The binder, a nanobody, covers a surface of helices and a short nonpolar loop on a carboxymuconolactone decarboxylase-like domain-containing protein from Actinomycetes.

Target sequence: MTPITSRKELAAAYQRIFAVVPPSLEVKESTYDNQGMGDVIDAIENTRMAVLEAGPMTPREVQLVQLGMCAVMAYDAGAGLHANAAIAHGATEADLLQVTQIAWVTAGAVGFNTAFTAVKNATK

Starting nanobody sequence: EVQLQASGGGLVQPGGSLRLSCAASGIIDDFFARSWYRQAPGKQREVVATIINRGVQLYQDSVEGRFTISRDMAKNTVYLQMNSLKPEDTAVYFCNAFDEEPDGKVYWGQGTQVTVSS

The target's loop runs from Ala19 to Pro22, and the helices around it display Gln15, Pro23, Ser24, Glu26, Leu81, Asn84 and Asn121. Numbering is sequential along each chain and follows no antibody convention. All structures and outcomes here are computed, and none has been confirmed by experiment. Each design is compared with the reference, the best design so far, which is initially the starting nanobody.

## Positions 50 and 100

What happens when the binder takes p.Thr50Asn in CDR2 together with p.Glu100Ser in CDR3? The design ranks far lower. In the reference, Thr50 hydrogen-bonds to target Gln15, while Glu100 lies against target Pro22, Pro23 and Ser24 and hydrogen-bonds to that serine's backbone and side chain. A short serine at 100 may not reach these partners, but the variant cannot be placed reliably, and neither substitution can be blamed alone.

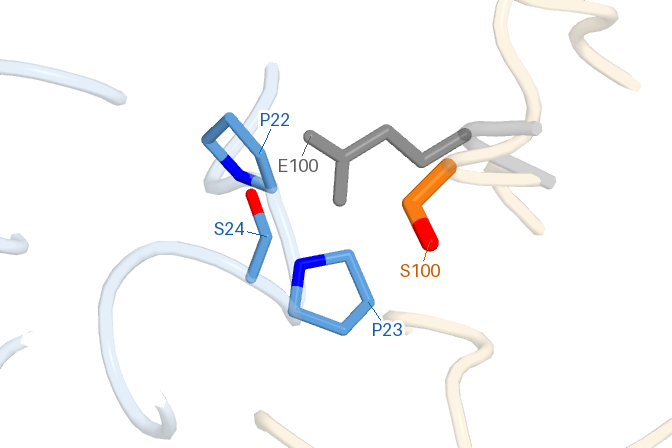
The p.Glu100Ser substitution is overlaid on the earlier pose, with the old side chain gray, the new one orange and target Pro22, Pro23 and Ser24 blue. These views use one predicted model apiece and draw its polar contacts as dashes; the text follows the consensus of the predictions, so the two can differ.

## Position 104

How does CDR3 respond to p.Gly104Tyr? The calculation strongly disfavors it. The binder's Gly104 hydrogen-bonds through its backbone to target Asn84, whereas the tyrosine variant has no dependable binding position. Glycine fits tight spaces and adopts backbone angles that other residues resist, and either property could matter here.

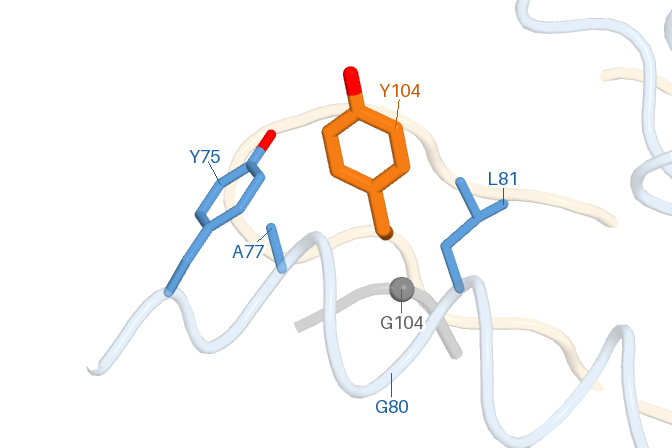
The p.Gly104Tyr substitution is shown with target Tyr75, Ala77, Gly80 and Leu81.

## Positions 54 and 104

What about p.Gly104Asn, paired with p.Arg54Lys in CDR2? The pair is predicted to be severely damaging. Binder Arg54 originally rests against target Glu26 and makes a backbone hydrogen bond to it, but the new complex is too uncertain to assign contacts. The two effects cannot be separated, although the result fits the idea that position 104 has little tolerance for a side chain.

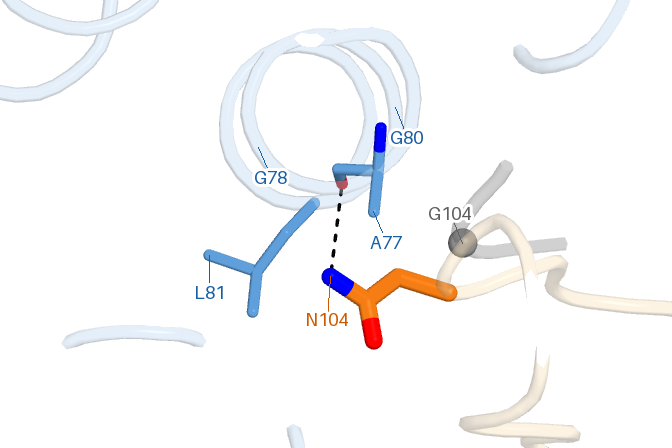
Target Ala77, Gly78, Gly80 and Leu81 are drawn around p.Gly104Asn.

## Position 98, tryptophan

What does a larger ring do in CDR3, with p.Phe98Trp? The modelled interface deteriorates sharply. Binder Phe98 nestles among target Val20, Pro22, Pro23 and Leu81, a nonpolar patch suited to a phenyl ring. With tryptophan, no trustworthy arrangement emerges, which suggests that being aromatic is not enough and that shape matters.

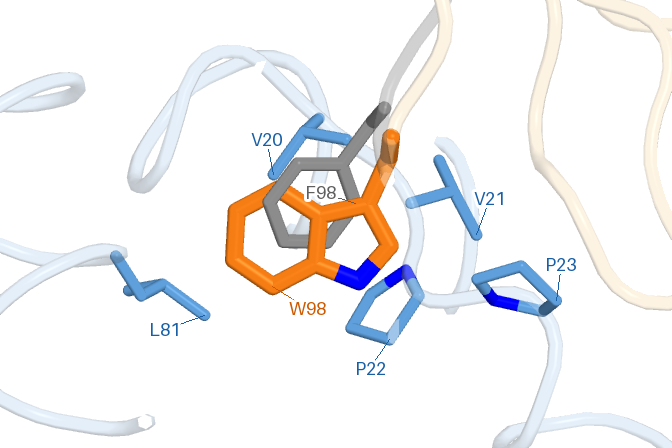
The p.Phe98Trp substitution appears beside target Val20, Val21, Pro22, Pro23 and Leu81.

## Position 98, proline

And if the substitution is p.Phe98Pro? This design ranks far below the reference and has no reliable placement. Proline probably cannot span the patch that phenylalanine covers, and its constrained backbone may also disturb the base of CDR3.

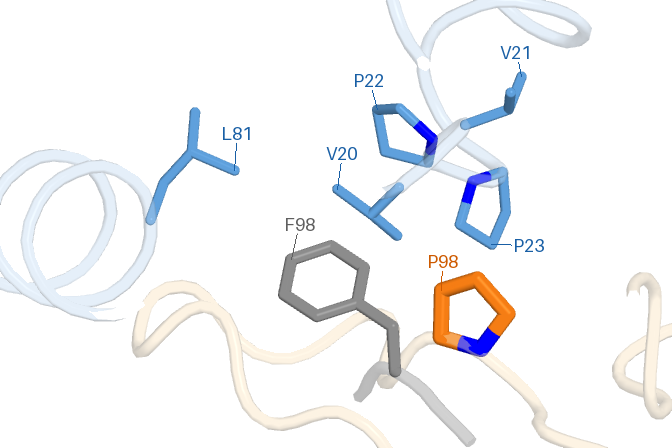
The p.Phe98Pro substitution is seen with target Val20 through Pro23 and Leu81.

## Position 33

What follows from p.Ala33Gln in CDR1? It is predicted to be tolerated, ranking about level, and the reference stays as it is. Binder Ala33 only grazes target Val21 and Pro23. Glutamine reaches target Val20 and hydrogen-bonds to the backbone of Val21. The cost of ordering a flexible polar side chain and removing its water may offset these added contacts.

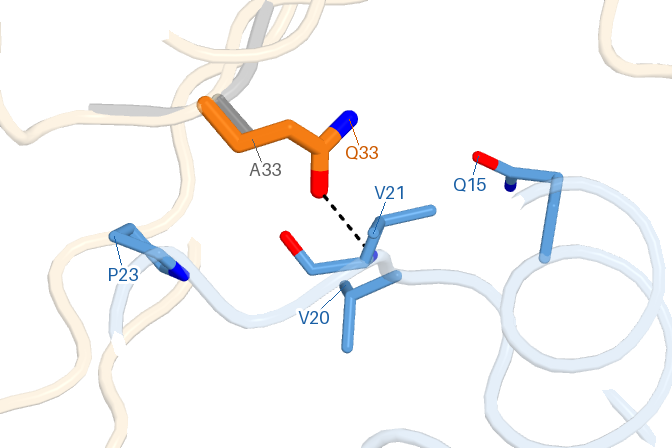
Target Gln15, Val20, Val21 and Pro23 accompany p.Ala33Gln.

## Position 52, leucine

Does moving a side-chain branch, with p.Ile52Leu in CDR2, change the ranking? The design ranks higher and becomes the reference. Both isomers lie against target Val21 and Glu26, so the contacts do not explain the gain. Leucine branches farther from the backbone and may simply settle more comfortably on the same surface.

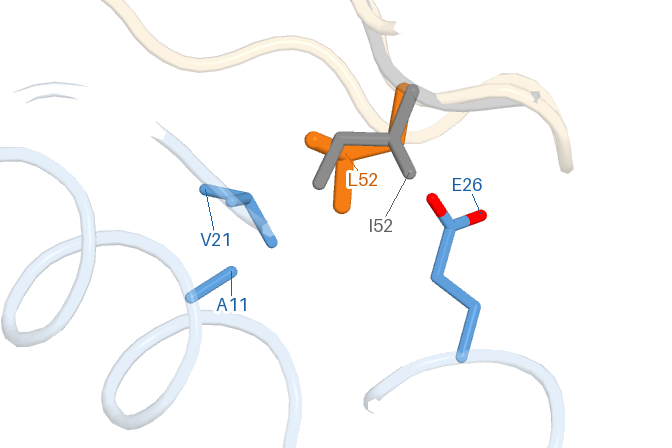
The p.Ile52Leu substitution is shown near target Ala11, Val21 and Glu26.

## Position 103, tyrosine

How does p.Asp103Tyr in CDR3 fare? The modelled interface improves, and Tyr103 is carried forward with Leu52. The binder's aspartate hydrogen-bonds to target Asn121, while tyrosine gives up that bond and leans against target Asp76 and Thr117. A broad ring may offer more than the lost bond did, and removing a negative charge from the neighborhood of Asp76 could also help.

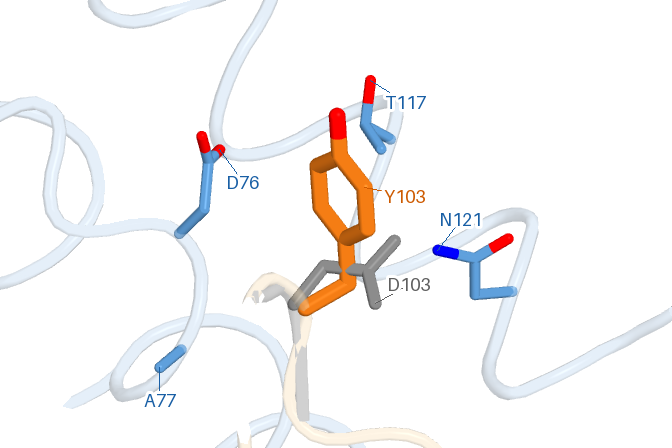
Target Asp76, Ala77, Thr117 and Asn121 are drawn with p.Asp103Tyr.

## Positions 50 and 100 revisited

What if p.Thr50Asn is now combined with p.Glu100Leu? The combination is heavily disfavored by the calculation, and its binding geometry is unresolved. Leucine cannot reproduce the hydrogen bonds between the binder's glutamate side chain and target Ser24, and asparagine may not meet target Gln15 as threonine does. Because both designs that replace Glu100 also carry Asn50, either position could be responsible.

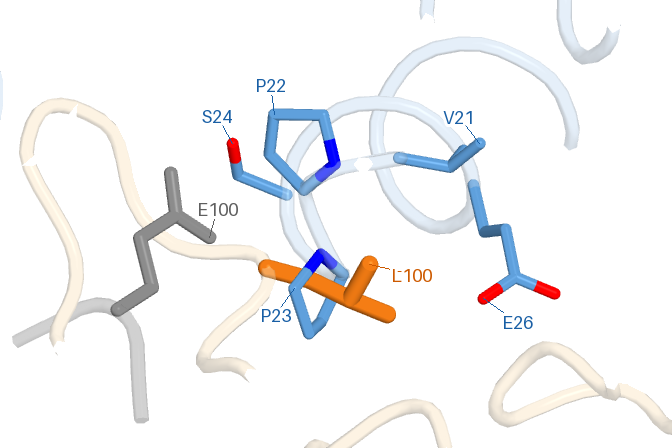
The p.Glu100Leu substitution is overlaid on the earlier pose beside target Val21 through Ser24 and Glu26.

## Position 54

What comes of shortening a CDR2 side chain through p.Arg54Ser? The substitution is predicted to be advantageous and joins the reference. The backbone hydrogen bond to target Glu26 remains, and where arginine rested against that glutamate, serine offers it a side-chain hydrogen bond. Arginine might seem the natural partner for an acid, but it forms no salt bridge in the model. A short hydroxyl group plausibly engages Glu26 with less loss of flexibility.

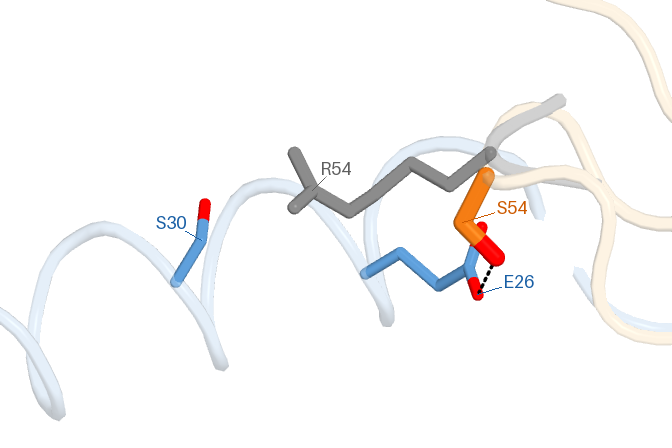
The p.Arg54Ser substitution appears with target Glu26 and Ser30.

## Position 98, leucine

How does an aliphatic side chain compare with the ring, in p.Phe98Leu? The design ranks much lower, and the binder cannot be positioned with confidence. Leucine keeps the nonpolar character but lacks the flat face that phenylalanine presents to the target's loop, Pro23 and Leu81. Hydrophobicity alone appears insufficient.

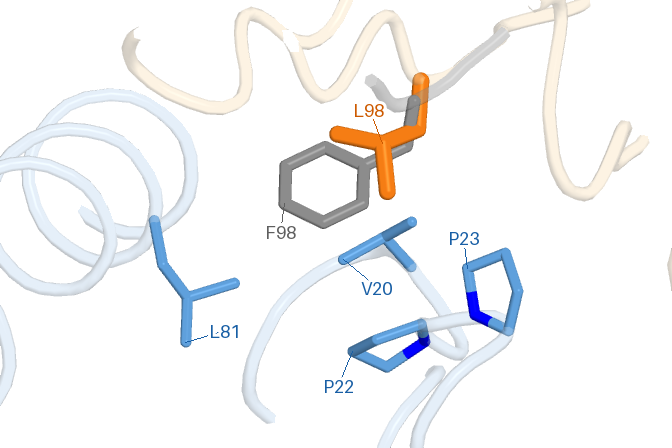
Target Val20, Pro22, Pro23 and Leu81 surround p.Phe98Leu.

## Position 103, glycine

What is the effect of p.Tyr103Gly? It is predicted to be very damaging. Tyrosine's contact with target Asp76 and Thr117 gives way to a faint brush with Asp76, Ala77 and Gly80. The neighboring binder residue, Pro102, also loses its backbone hydrogen bond to the backbone of target Ala77. Glycine probably both removes contact surface and loosens this turn of CDR3.

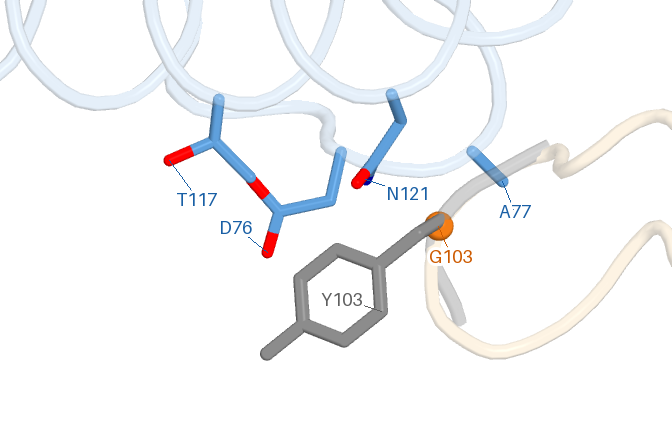
The p.Tyr103Gly substitution is seen with target Asp76, Ala77, Thr117 and Asn121.

## Position 50

Where does p.Thr50Leu rank on its own? It comes out about even with the reference, which keeps threonine. The hydrogen bond to target Gln15 is exchanged for close contact between leucine and the same residue. That bond therefore seems replaceable, though this does not tell us how asparagine alone would behave here.

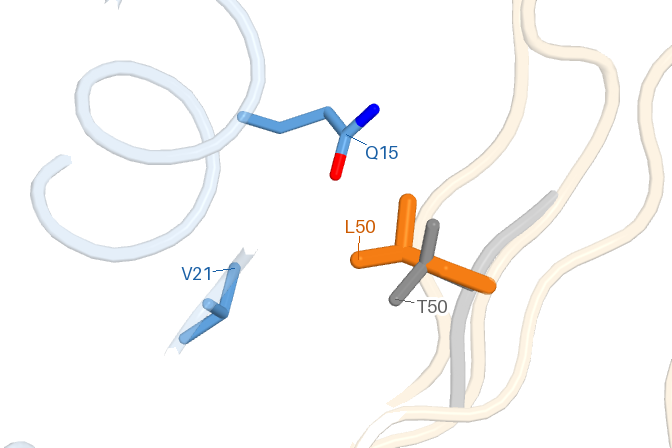
Target Gln15 and Val21 are shown beside p.Thr50Leu.

## Position 98, isoleucine

What does branching close to the backbone bring, with p.Phe98Ile? The modelled interface deteriorates greatly. Isoleucine still touches target Val20 and Pro23 but loses Pro22 and Leu81. This suggests that the binder's phenylalanine is valuable because it bridges the target's loop and the helix bearing Leu81, with a fit that neither the smaller residues nor tryptophan reproduce.

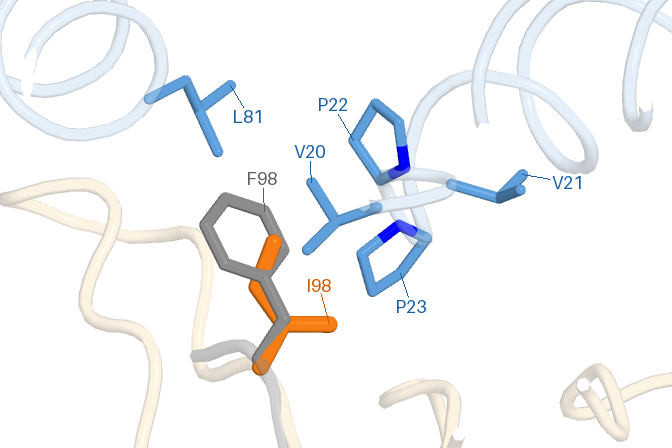
The p.Phe98Ile substitution is drawn with target Val20 through Pro23 and Leu81.

## Position 106

What happens when a methyl group in CDR3 becomes a hydroxyl, through p.Val106Thr? The ranking is essentially unchanged, and valine stays. Valine sits against target Asn84, whereas threonine hydrogen-bonds to it. Elsewhere, the binder's framework Tyr37 loses its hydrogen bond to target Gln15, so gains and losses may roughly cancel.

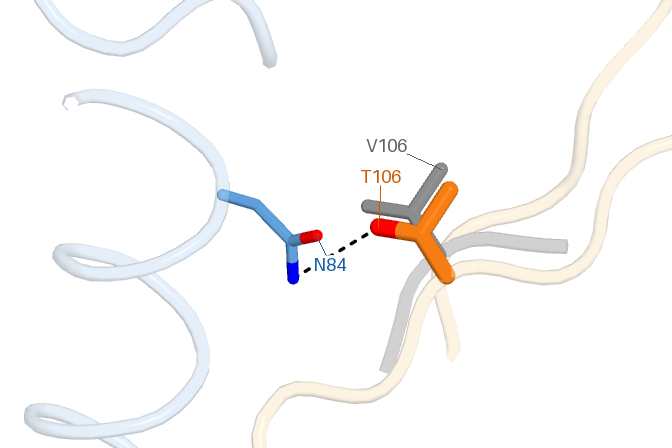
The p.Val106Thr substitution appears next to target Asn84.

## Positions 33 and 105

How do p.Ala33Gln in CDR1 and p.Lys105Ile in CDR3 behave together? The pair is favored by the calculation, and both enter the reference. Where alanine made only glancing contact, Gln33 hydrogen-bonds to the backbone of target Val21 and lies against Pro23. Ile105 keeps lysine's contact with target Asn121 while removing a positive charge close to target Lys124.

Relief of that repulsion is an attractive explanation, since Gln33 alone made little difference. However, that comparison used an earlier reference, and Ile105 is not tested alone, so the gain belongs to the pair.

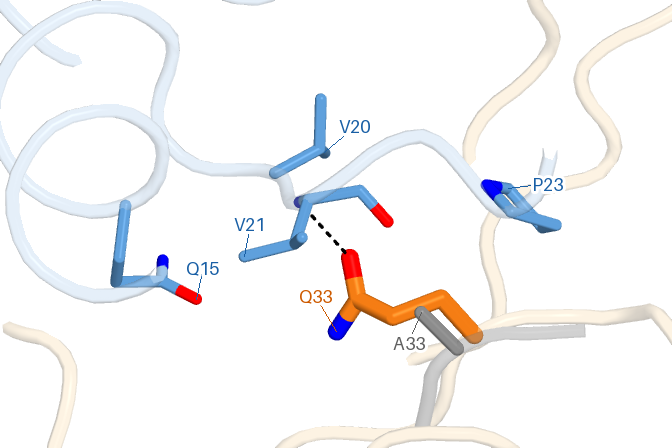
The p.Ala33Gln substitution in this design is shown with target Gln15, Val20, Val21 and Pro23.

## Position 52, arginine

What does a positive charge do in CDR2, with p.Leu52Arg? The design ranks lower, so leucine is retained. Arginine keeps the contacts with target Val21 and Glu26, reaches Ala11, and forms salt bridges with Glu26 and Glu29. Binder Asn53 also gains a backbone hydrogen bond to Glu26. Yet binder Val56 loses touch with target Lys8, as does binder Leu58 with target Ala12. Accommodating the long, charged side chain may shift CDR2 away from that helix, at a cost the salt bridges do not repay.

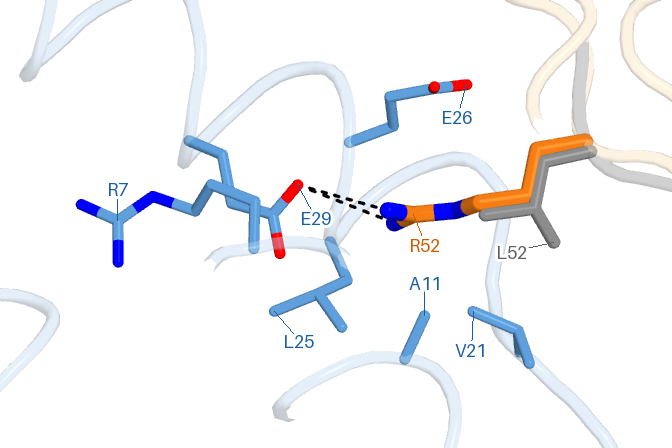
Target Arg7, Ala11, Val21, Leu25, Glu26 and Glu29 are drawn around p.Leu52Arg.

## The resulting design

The best design carries p.Ala33Gln, p.Ile52Leu, p.Arg54Ser, p.Asp103Tyr and p.Lys105Ile. It ranks far above the starting nanobody, and its interface is predicted with confidence.

Its sequence: EVQLQASGGGLVQPGGSLRLSCAASGIIDDFFQRSWYRQAPGKQREVVATILNSGVQLYQDSVEGRFTISRDMAKNTVYLQMNSLKPEDTAVYFCNAFDEEPYGIVYWGQGTQVTVSS

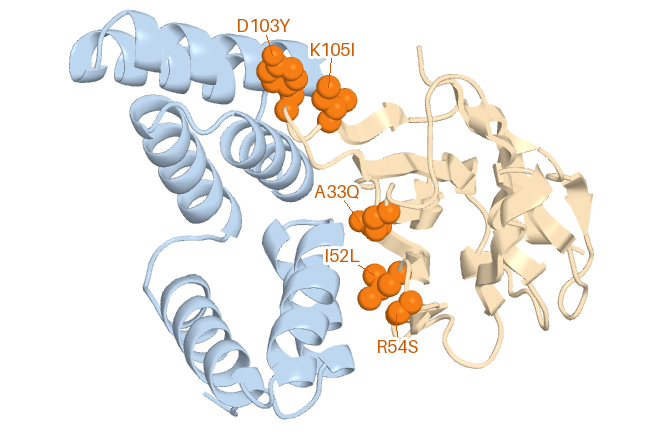
The whole final complex shows the target in pale blue and the binder in pale orange, with side chains that differ from the start as orange spheres.

## What the target asks of a binder

At the center of the interface, the predictions favor phenylalanine at binder position 98, spanning target Val20, Pro22, Pro23 and Leu81. Farther along CDR3, they favor tyrosine at 103 against target Asp76 and Thr117, followed by glycine at 104. In CDR2, they prefer leucine at 52 beside target Val21 and a small hydrogen-bonding serine at 54 for target Glu26. Glutamine at 33, reaching the target loop's backbone, and uncharged isoleucine at 105 are favored as a pair.

Keeping the binder's Glu100 for target Ser24 is prudent, although its contribution is never isolated. Positions 50 and 106 look more forgiving, accepting threonine or leucine and valine or threonine, respectively.

The calculations argue against resizing or removing the ring at 98, adding bulk at 104, stripping the side chain from 103, and combining Asn50 with the loss of Glu100. They also disfavor arginine at 52, where new salt bridges come with lost contact along the neighboring target helix.